# Refining a minibinder against a bacterial YjdM domain protein

The starting design is a helical minibinder that sits against its target, a bacterial YjdM C-terminal domain-containing protein, mainly through helices 2 and 4. Every structure and binding effect described here is computed rather than measured.

Target sequence: MSCALCSAEGATRFFAVTGGPEEAGVQICATCQTQIEGSLEPDHWRCLASSMWSQEPAVQVLAKRTLERLADLDWARDLADQLWLDDETRAWADNQVLGSGHVDSNGAPLSAGDNVVLIKDLPVKGAGFTAKRGTAVRGISLVQDNPEHIEGRVEGQRIVILTKFVKKK

Starting design: MSPLEAFLSFFNDLQRENFLEMFEEVEERAKEDEDARELLRVMERTMPEPRPEESRFHERNEFFKAFRAYKKGDREAFYEFLSQL

Predicted complex (target, then binder):
């Protein structure tokens, strides 16, 4: 068996490619799966220059989505520009569930349950204290439909915090 | 060495396998389909030509685009991509 993305010989596992036909997916190696689910190592993904031309639509979609995650790199943008997808496959690729848009002061994505630290003092009215710069806020909640707001507990108080005043830990 | 083997010598293992898979399908479809026959004719005309490596990568990409358009029935895109070869 060889990996659908990097052609590595060896054990592969099914990886579901969401947004398309039910149960659609590809057979990929552990390295590709681990990186897709976590951080992408740029040099590994040079293989997309080859696998983006697979005849399997699920591979095409996964390749396009992975190239988009590497868009800061010139070579990845060049590959994405060369990649032609038919309308059906492009619609599948675009039908990906995206994050809520919550980002910290540095642009890092925030998720519910994350821990953050305040980068400035925040007075808390009615409670008689100021949440000091450097205070950790654990187990945050994302304010639905407002990507600039999160909620967290400080000194036993649940407060709304602007995302531009936190840094993800 | 055959023109196909010479053309493939510029590509890594996965690229060669993907190209051969496409080429074999084009050969089969060309038996009954005029658009596939035209793609095959262009491929067979192009591969023996002595060309620099950058041209080979461009030609490979245009073949894949034409084939992908052909399989989806997008004849306008198909002939546009063929025009680049």
């Amino acid at each position: 068996m060889s990996c659908a993305l990097c052609s590595a010989e060896g054990a592969t596992r099914f990886f579901a490619v969401t947004g398309g036909p039910e149960e659609a997916g590809v057979q990929i190696c552990a390295t590709c799966q681990t990186q897709i689910e976590g951080s992408l190592e740029p040099d590994h993904w040079r293989c997309l220059a080859s696998s983006m031309w697979s005849q399997e639509p699920a591979v095409q979609v996964l390749a396009k989505r992975t190239l988009e995650r590497l868009a800061d790199l010139d070579w990845a943008r060049d590959l994405a520009d060369q990649l032609w997808l038919d309308d059906e496959t492009r619609a599948w690729a675009d039908n990906q569930v995206l994050g809520s848009g919550h980002v910290d002061s540095n642009g890092a994505p925030l998720s519910a349950g994350d821990n953050v630290v305040l980068i400035k003092d925040l007075p808390v009215k009615g409670a008689g204290f100021t949440a000091k710069r450097g205070t950790a806020v654990r187990g945050i909640s994302l304010v639905q439909d407002n990507p600039e707001h999160i909620e967290g507990r400080v000194e036993g108080q649940r407060i709304v915090i602007l995302t531009k005043f936190v840094k993800k830990k | 060495m055959s023109p196909l083997e010479a053309f493939l010598s510029f590509f890594n293992d996965l690229q060669r396998e993907n190209f051969l898979e496409m080429f074999e399908e084009v050969e089969e479809r060309a038996k009954e389909d005029e658009d596939a026959r035209e793609l095959l004719r262009v491929m067979e005309r192009t591969m023996p030509e002595p060309r620099p490596e950058e041209s080979r990568f461009h030609e490979r990409n245009e073949f894949f685009k034409a084939f992908r358009a052909y399989k989806k029935g997008d004849r306008e895109a198909f002939y546009e991509f063929l025009s680049q070869l």

Binder helix 2 lies beside the target's Ser50 and Ser51, while helix 4 covers its Trp53 and Trp84 and reaches its Gln55 and Asp86. Each round makes substitutions in the baseline, the best design so far.

## Round 1: Glu25→Gln and Asn61→Phe

Glu25, in helix 2, grazes the target's Gln55. Asn61, in helix 4, hydrogen-bonds to the target's Trp53 and Gln82. Benchmarked against the baseline, the variant ranks higher for predicted binding, and both substitutions carry forward.

Gln25 hydrogen-bonds to Gln55, although the binder's Phe67 loosens its contact there. Phe61 nestles among the target's Met52, Trp53, Leu79 and Gln82. Covering this largely nonpolar patch plausibly repays the lost hydrogen bonds, but either substitution could supply the gain.

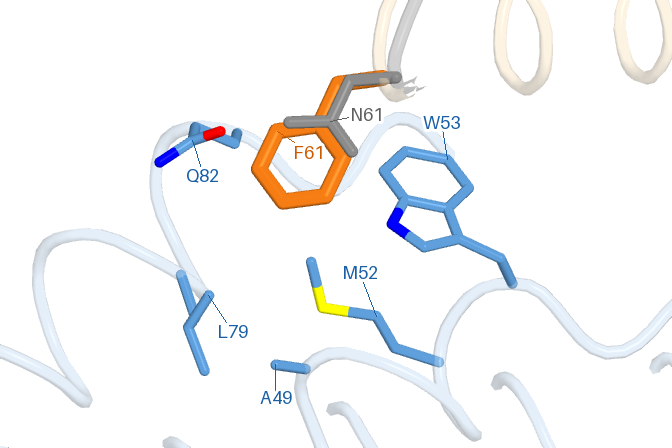
Asn61→Phe beside target Met52, Trp53, Leu79 and Gln82, with the old side chain gray, the new one orange and target residues blue. The close-ups each come from a single predicted structure, whose polar contacts are dashed; some don't hold up in repeat predictions, and the text doesn't count them.

## Round 2: Asn18→Ser and Phe64→Leu

Asn18, in helix 2, hydrogen-bonds to the backbone of target Ser50, and Phe64, in helix 4, rests against target Trp53. Relative to the baseline, this variant probably binds far worse.

It has no reliable modelled pose, so its contacts are unknown. Serine may be too short for the bond, and leucine may cover the tryptophan less well.

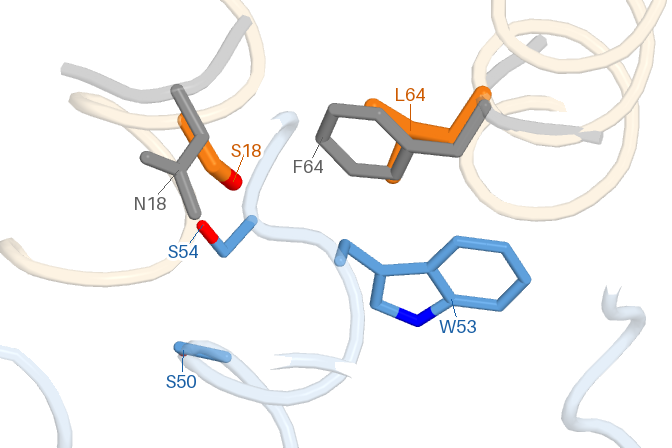
Asn18→Ser and Phe64→Leu near target Ser50, Trp53 and Ser54.

## Round 3: Ala77→Trp and Phe81→Tyr

In helix 5, Ala77 brushes the target's Trp84 and Phe81 leans on it. Predicted binding after these substitutions is much weaker.

The variant cannot be placed with confidence. Both side chains grow, so crowding around Trp84 is a plausible cause.

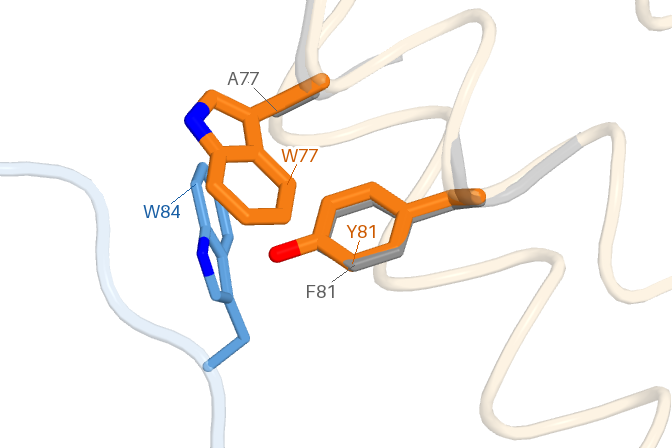
Ala77→Trp and Phe81→Tyr near target Trp84, laid onto the baseline's pose.

## Round 4: Gln15→Asn and Phe61→Leu

Gln15, in helix 2, lightly touches target Ser50, while Phe61 covers the patch around target Met52 and Leu79. If these substitutions were made, binding would probably be severely compromised.

No dependable pose emerges. Leucine may fit the patch poorly, but the starting design docks without a ring there, so shortening Gln15 is also suspect.

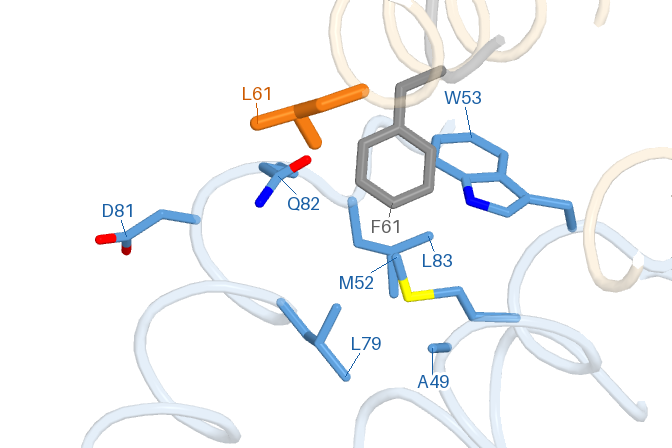
Phe61→Leu among target Met52, Trp53, Leu79 and Gln82, laid onto the baseline's pose.

## Round 5: Gln15→Thr and Asn18→Thr

Both original residues meet target Ser50, Gln15 glancingly and Asn18 through its backbone hydrogen bond. This variant is predicted to bind the target far worse.

Its placement is uncertain. Threonine has less reach than either amide, and its branching near the backbone may unsettle helix 2.

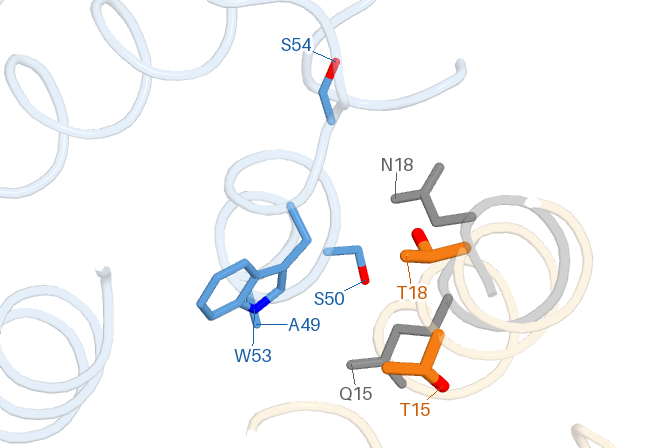
Gln15→Thr and Asn18→Thr near target Ser50 and Trp53, laid onto the baseline's pose.

## Round 6: Phe57→Ser and Lys71→Leu

In helix 4, Phe57 makes no lasting target contact, whereas Lys71 hydrogen-bonds to target Gln55. With this pair, predicted binding gets much worse.

The model finds no convincing pose. Leucine cannot replace the lysine's hydrogen bond, though serine could also be weakening the helix.

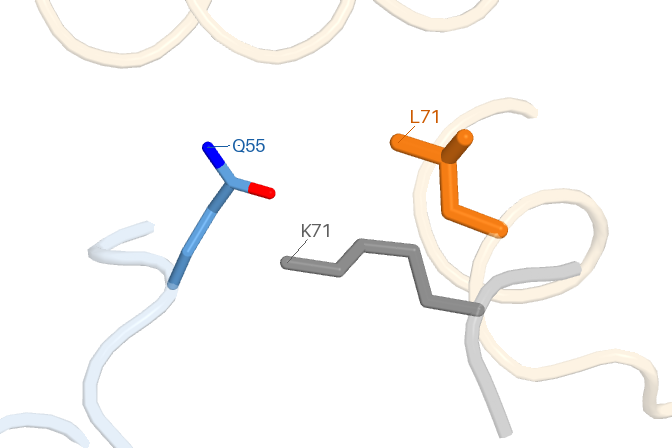
Lys71→Leu beside target Gln55.

## Round 7: Asn18→Ser and Phe57→Ser

Asn18 holds the backbone of target Ser50, and Phe57 has no regular partner on the target. Against the baseline, the variant ranks far lower for predicted binding.

Again the pose is unresolved. Losing the Asn18 bond is the simplest explanation, but neither serine has been tested alone.

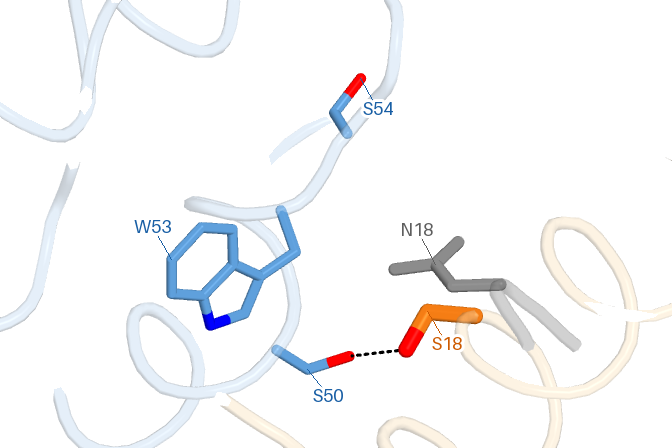
Asn18→Ser near target Ser50, Trp53 and Ser54.

## Round 8: Glu21→Trp and Arg68→Ile

Glu21, in helix 2, lies against target Gln55. Arg68, in helix 4, hydrogen-bonds to the target backbone at Met52, Ser54 and Trp84, and presses against its Trp53, Gln60 and Trp84. Compared with the baseline, the variant probably binds much worse.

No trustworthy complex results. Isoleucine has neither arginine's reach nor its hydrogen-bond donors, which likely matters, although the bulky Trp21 may contribute.

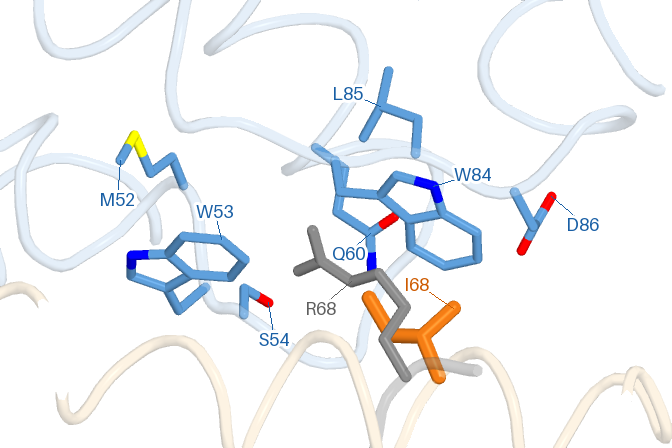
Arg68→Ile among target Met52, Trp53, Ser54, Gln60 and Trp84, laid onto the baseline's pose.

## Round 9: Phe64→Asn and Phe67→Leu

In helix 4, Phe64 meets target Trp53 and Phe67 skims target Gln55. Computed binding after the substitutions is far weaker.

The docking is unreliable. Removing both rings may uncover Trp53 and loosen the binder's own packing.

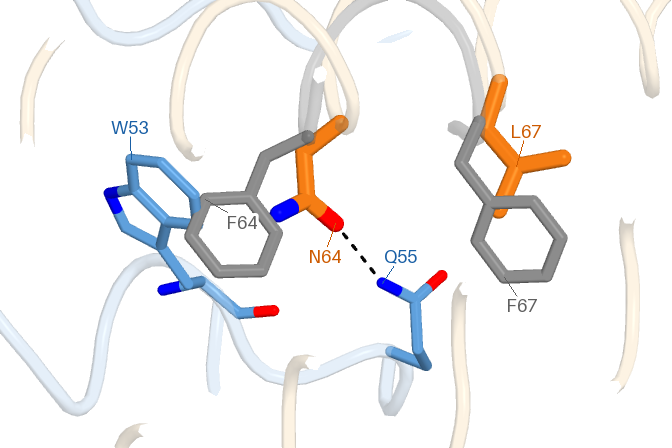
Phe64→Asn and Phe67→Leu near target Trp53 and Gln55.

## Round 10: Asp74→Phe and Ala77→Asn

Asp74, in a loop, and Ala77 both sit at the fringe of target Trp84. With these substitutions, binding would probably be badly impaired.

The variant has no well-defined pose, and such faint contacts do not explain the loss. As in round 3, position 77 grows, so space there may be tight.

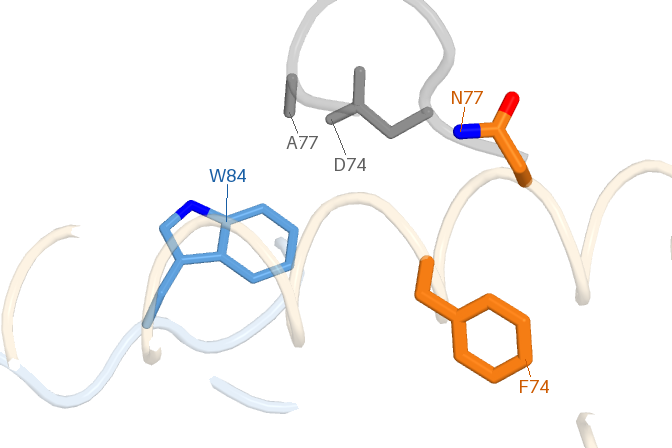
Asp74→Phe and Ala77→Asn near target Trp84, laid onto the baseline's pose.

## Round 11: Phe57→Arg and Lys72→Ala

Phe57 stays clear of steady target contact, while Lys72, in helix 4, forms a salt bridge with target Asp86. This variant is predicted to bind the target better, and becomes the baseline.

Arg57 also finds no steady partner, and Ala72 touches Asp86 without the salt bridge, so the contacts do not explain the gain. Alanine may stabilize the helix, or arginine may suit the target's overall negative charge.

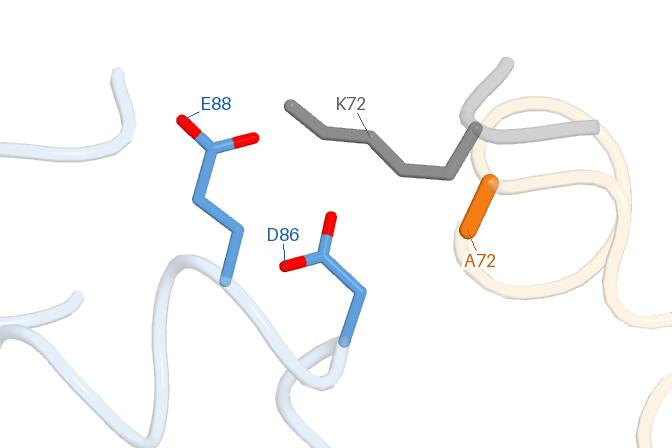
Lys72→Ala near target Asp86 and Glu88.

## Round 12: Gln15→His and Ala72→Asn

Gln15 now rests on target Ser50, and Ala72 on target Asp86. Here, predicted binding gets far worse.

No credible pose is found. Histidine's rigid ring may fit poorly beside Ser50, and asparagine favors a helix less than alanine or lysine does.

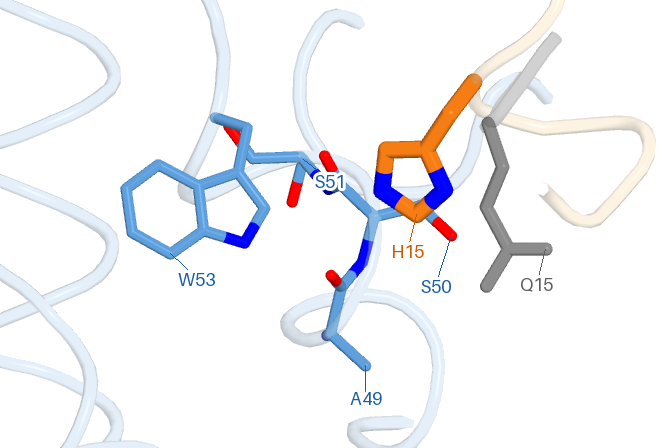
Gln15→His near target Ser50, Ser51 and Trp53, laid onto the baseline's pose.

## Round 13: Arg68→Lys and Ala69→Gly

Arg68 ties together the target backbone at Met52, Ser54 and Trp84, and neighboring Ala69 touches that Trp84. Benchmarked against the baseline, the variant ranks much lower for predicted binding.

Its position on the target is unsettled. Lysine keeps the charge but probably cannot bridge the same backbone groups. Glycine also removes a contacting methyl group and may weaken the helix.

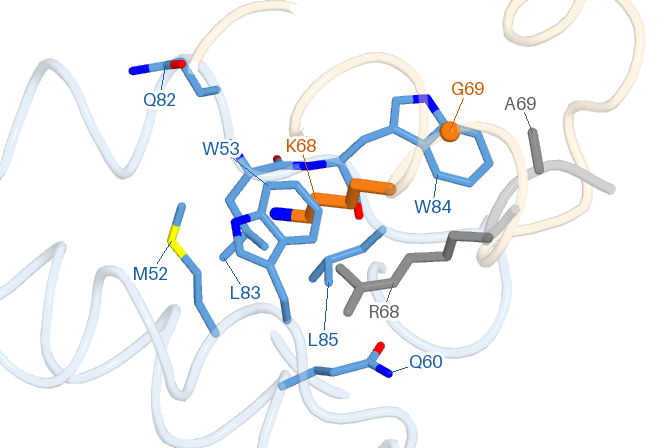
Arg68→Lys and Ala69→Gly near target Met52, Trp53 and Trp84, laid onto the baseline's pose.

## Round 14: Asn18→Ala and Glu21→Ser

Asn18 bonds to the backbone of target Ser50, while Glu21 only just reaches target Gln55. Relative to the baseline, the variant probably binds far worse.

The pose is again doubtful. Alanine's side chain cannot hydrogen-bond, and every Asn18 replacement has accompanied a large predicted loss, which suggests that the bond matters.

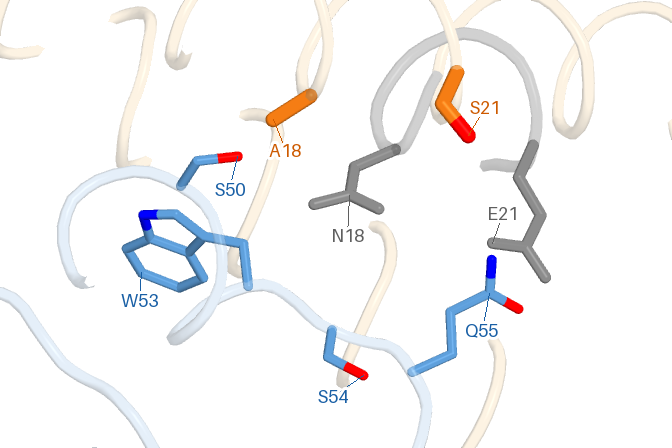
Asn18→Ala and Glu21→Ser near target Ser50 and Gln55.

## Round 15: Asn12→Asp and Leu14→Met

Asn12, in a loop, hydrogen-bonds to target Ser50. Leu14, in helix 2, contacts the target's Ser50 and Ser51. Predicted binding after these substitutions is stronger, and both join the baseline.

Asp12 keeps the hydrogen bond, and Met14 extends the contact to the target's Cys6 and Ser7. Methionine's flexible length may reach this loop better, and aspartate may be a stronger acceptor, but their shares cannot be separated.

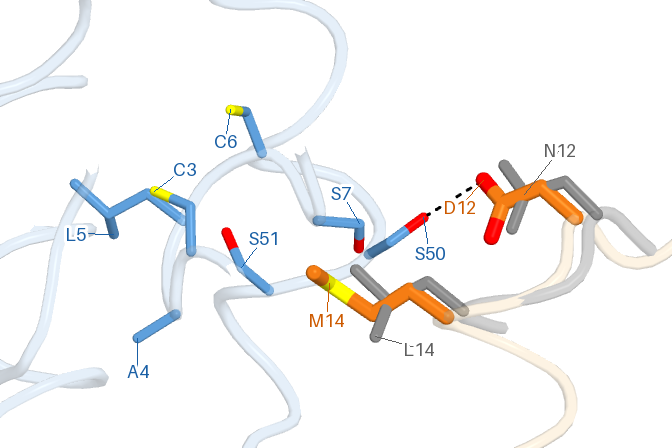
Asn12→Asp and Leu14→Met near target Cys6, Ser7, Ser50 and Ser51.

## Round 16: Glu24→Arg and Lys65→Arg

Glu24, in helix 2, has no persistent target contact. Lys65, in helix 4, lies along the target's Trp53, Gln82 and Trp84. If these substitutions were made, binding would probably be about the same, so the baseline stays.

Arg24 gains no steady contact. Arg65 stays against both tryptophans and hydrogen-bonds to the Gln82 backbone, while the binder's Glu21 slips off target Gln55. An added hydrogen bond need not bring a net gain.

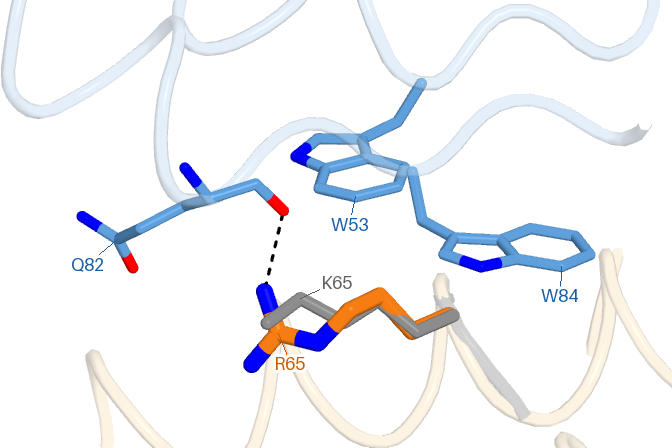
Lys65→Arg beside target Trp53, Gln82 and Trp84.

## Round 17: Glu21→Gln and Lys65→Arg

Glu21 rests against target Gln55, and Lys65 spans the target's Trp53, Gln82 and Trp84. This variant is predicted to bind about as well as the baseline, and is not kept.

Gln21 only grazes Gln55, and Arg65 repeats its backbone bond. Either long, basic side chain seems to serve at position 65.

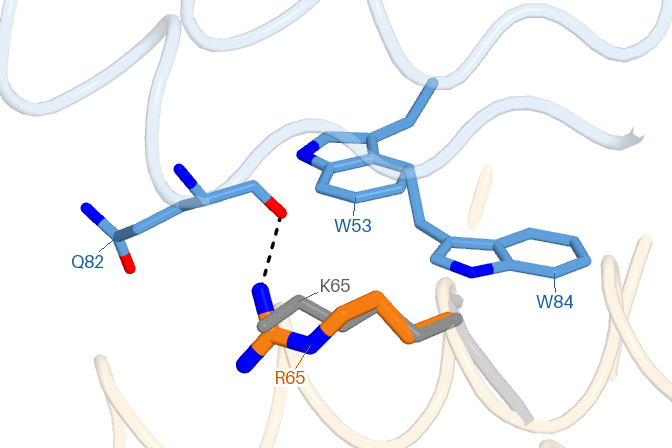
Lys65→Arg next to target Trp53, Gln82 and Trp84.

## The resulting design

The best design comes from round 15 and carries Asn12→Asp, Leu14→Met, Glu25→Gln, Phe57→Arg, Asn61→Phe and Lys72→Ala. It is predicted to bind far better than the start, with a confidently modelled interface.

Final design: MSPLEAFLSFFDDMQRENFLEMFEQVEERAKEDEDARELLRVMERTMPEPRPEESRRHERFEFFKAFRAYKAGDREAFYEFLSQL

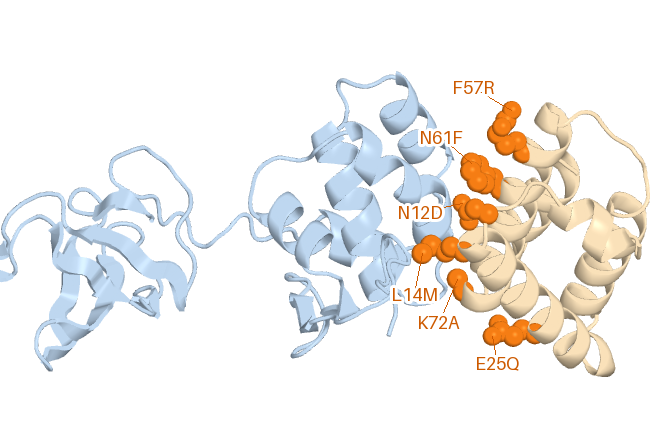
The whole final complex, with the target pale blue, the binder pale orange and side chains that differ from the start as orange spheres.

## What this target wants

Because substitutions came in pairs, individual preferences are inferences. The predictions favor a binder that surrounds the target's Trp53 and Trp84. Arg68 lies against both while bonding to the target backbone, supported by aromatic Phe61, Phe64 and Phe81, lysine or arginine at 65, and small Ala69 and Ala77.

Around the target's Ser50, they favor hydrogen bonds from binder Asp12 and Asn18, glutamine at 15, and a flexible Met14 reaching the target's Cys6 loop. The target's Gln55 is well served by polar partners, Gln25 and Lys71. A salt bridge to its Asp86 appears dispensable, with alanine suiting binder position 72.

The predictions argue against replacing the binder's Gln15, Asn18, Lys71 or Arg68, even with close relatives where those were tried. They also disfavor removing its rings beside the target's Trp53 or adding bulk beside the target's Trp84.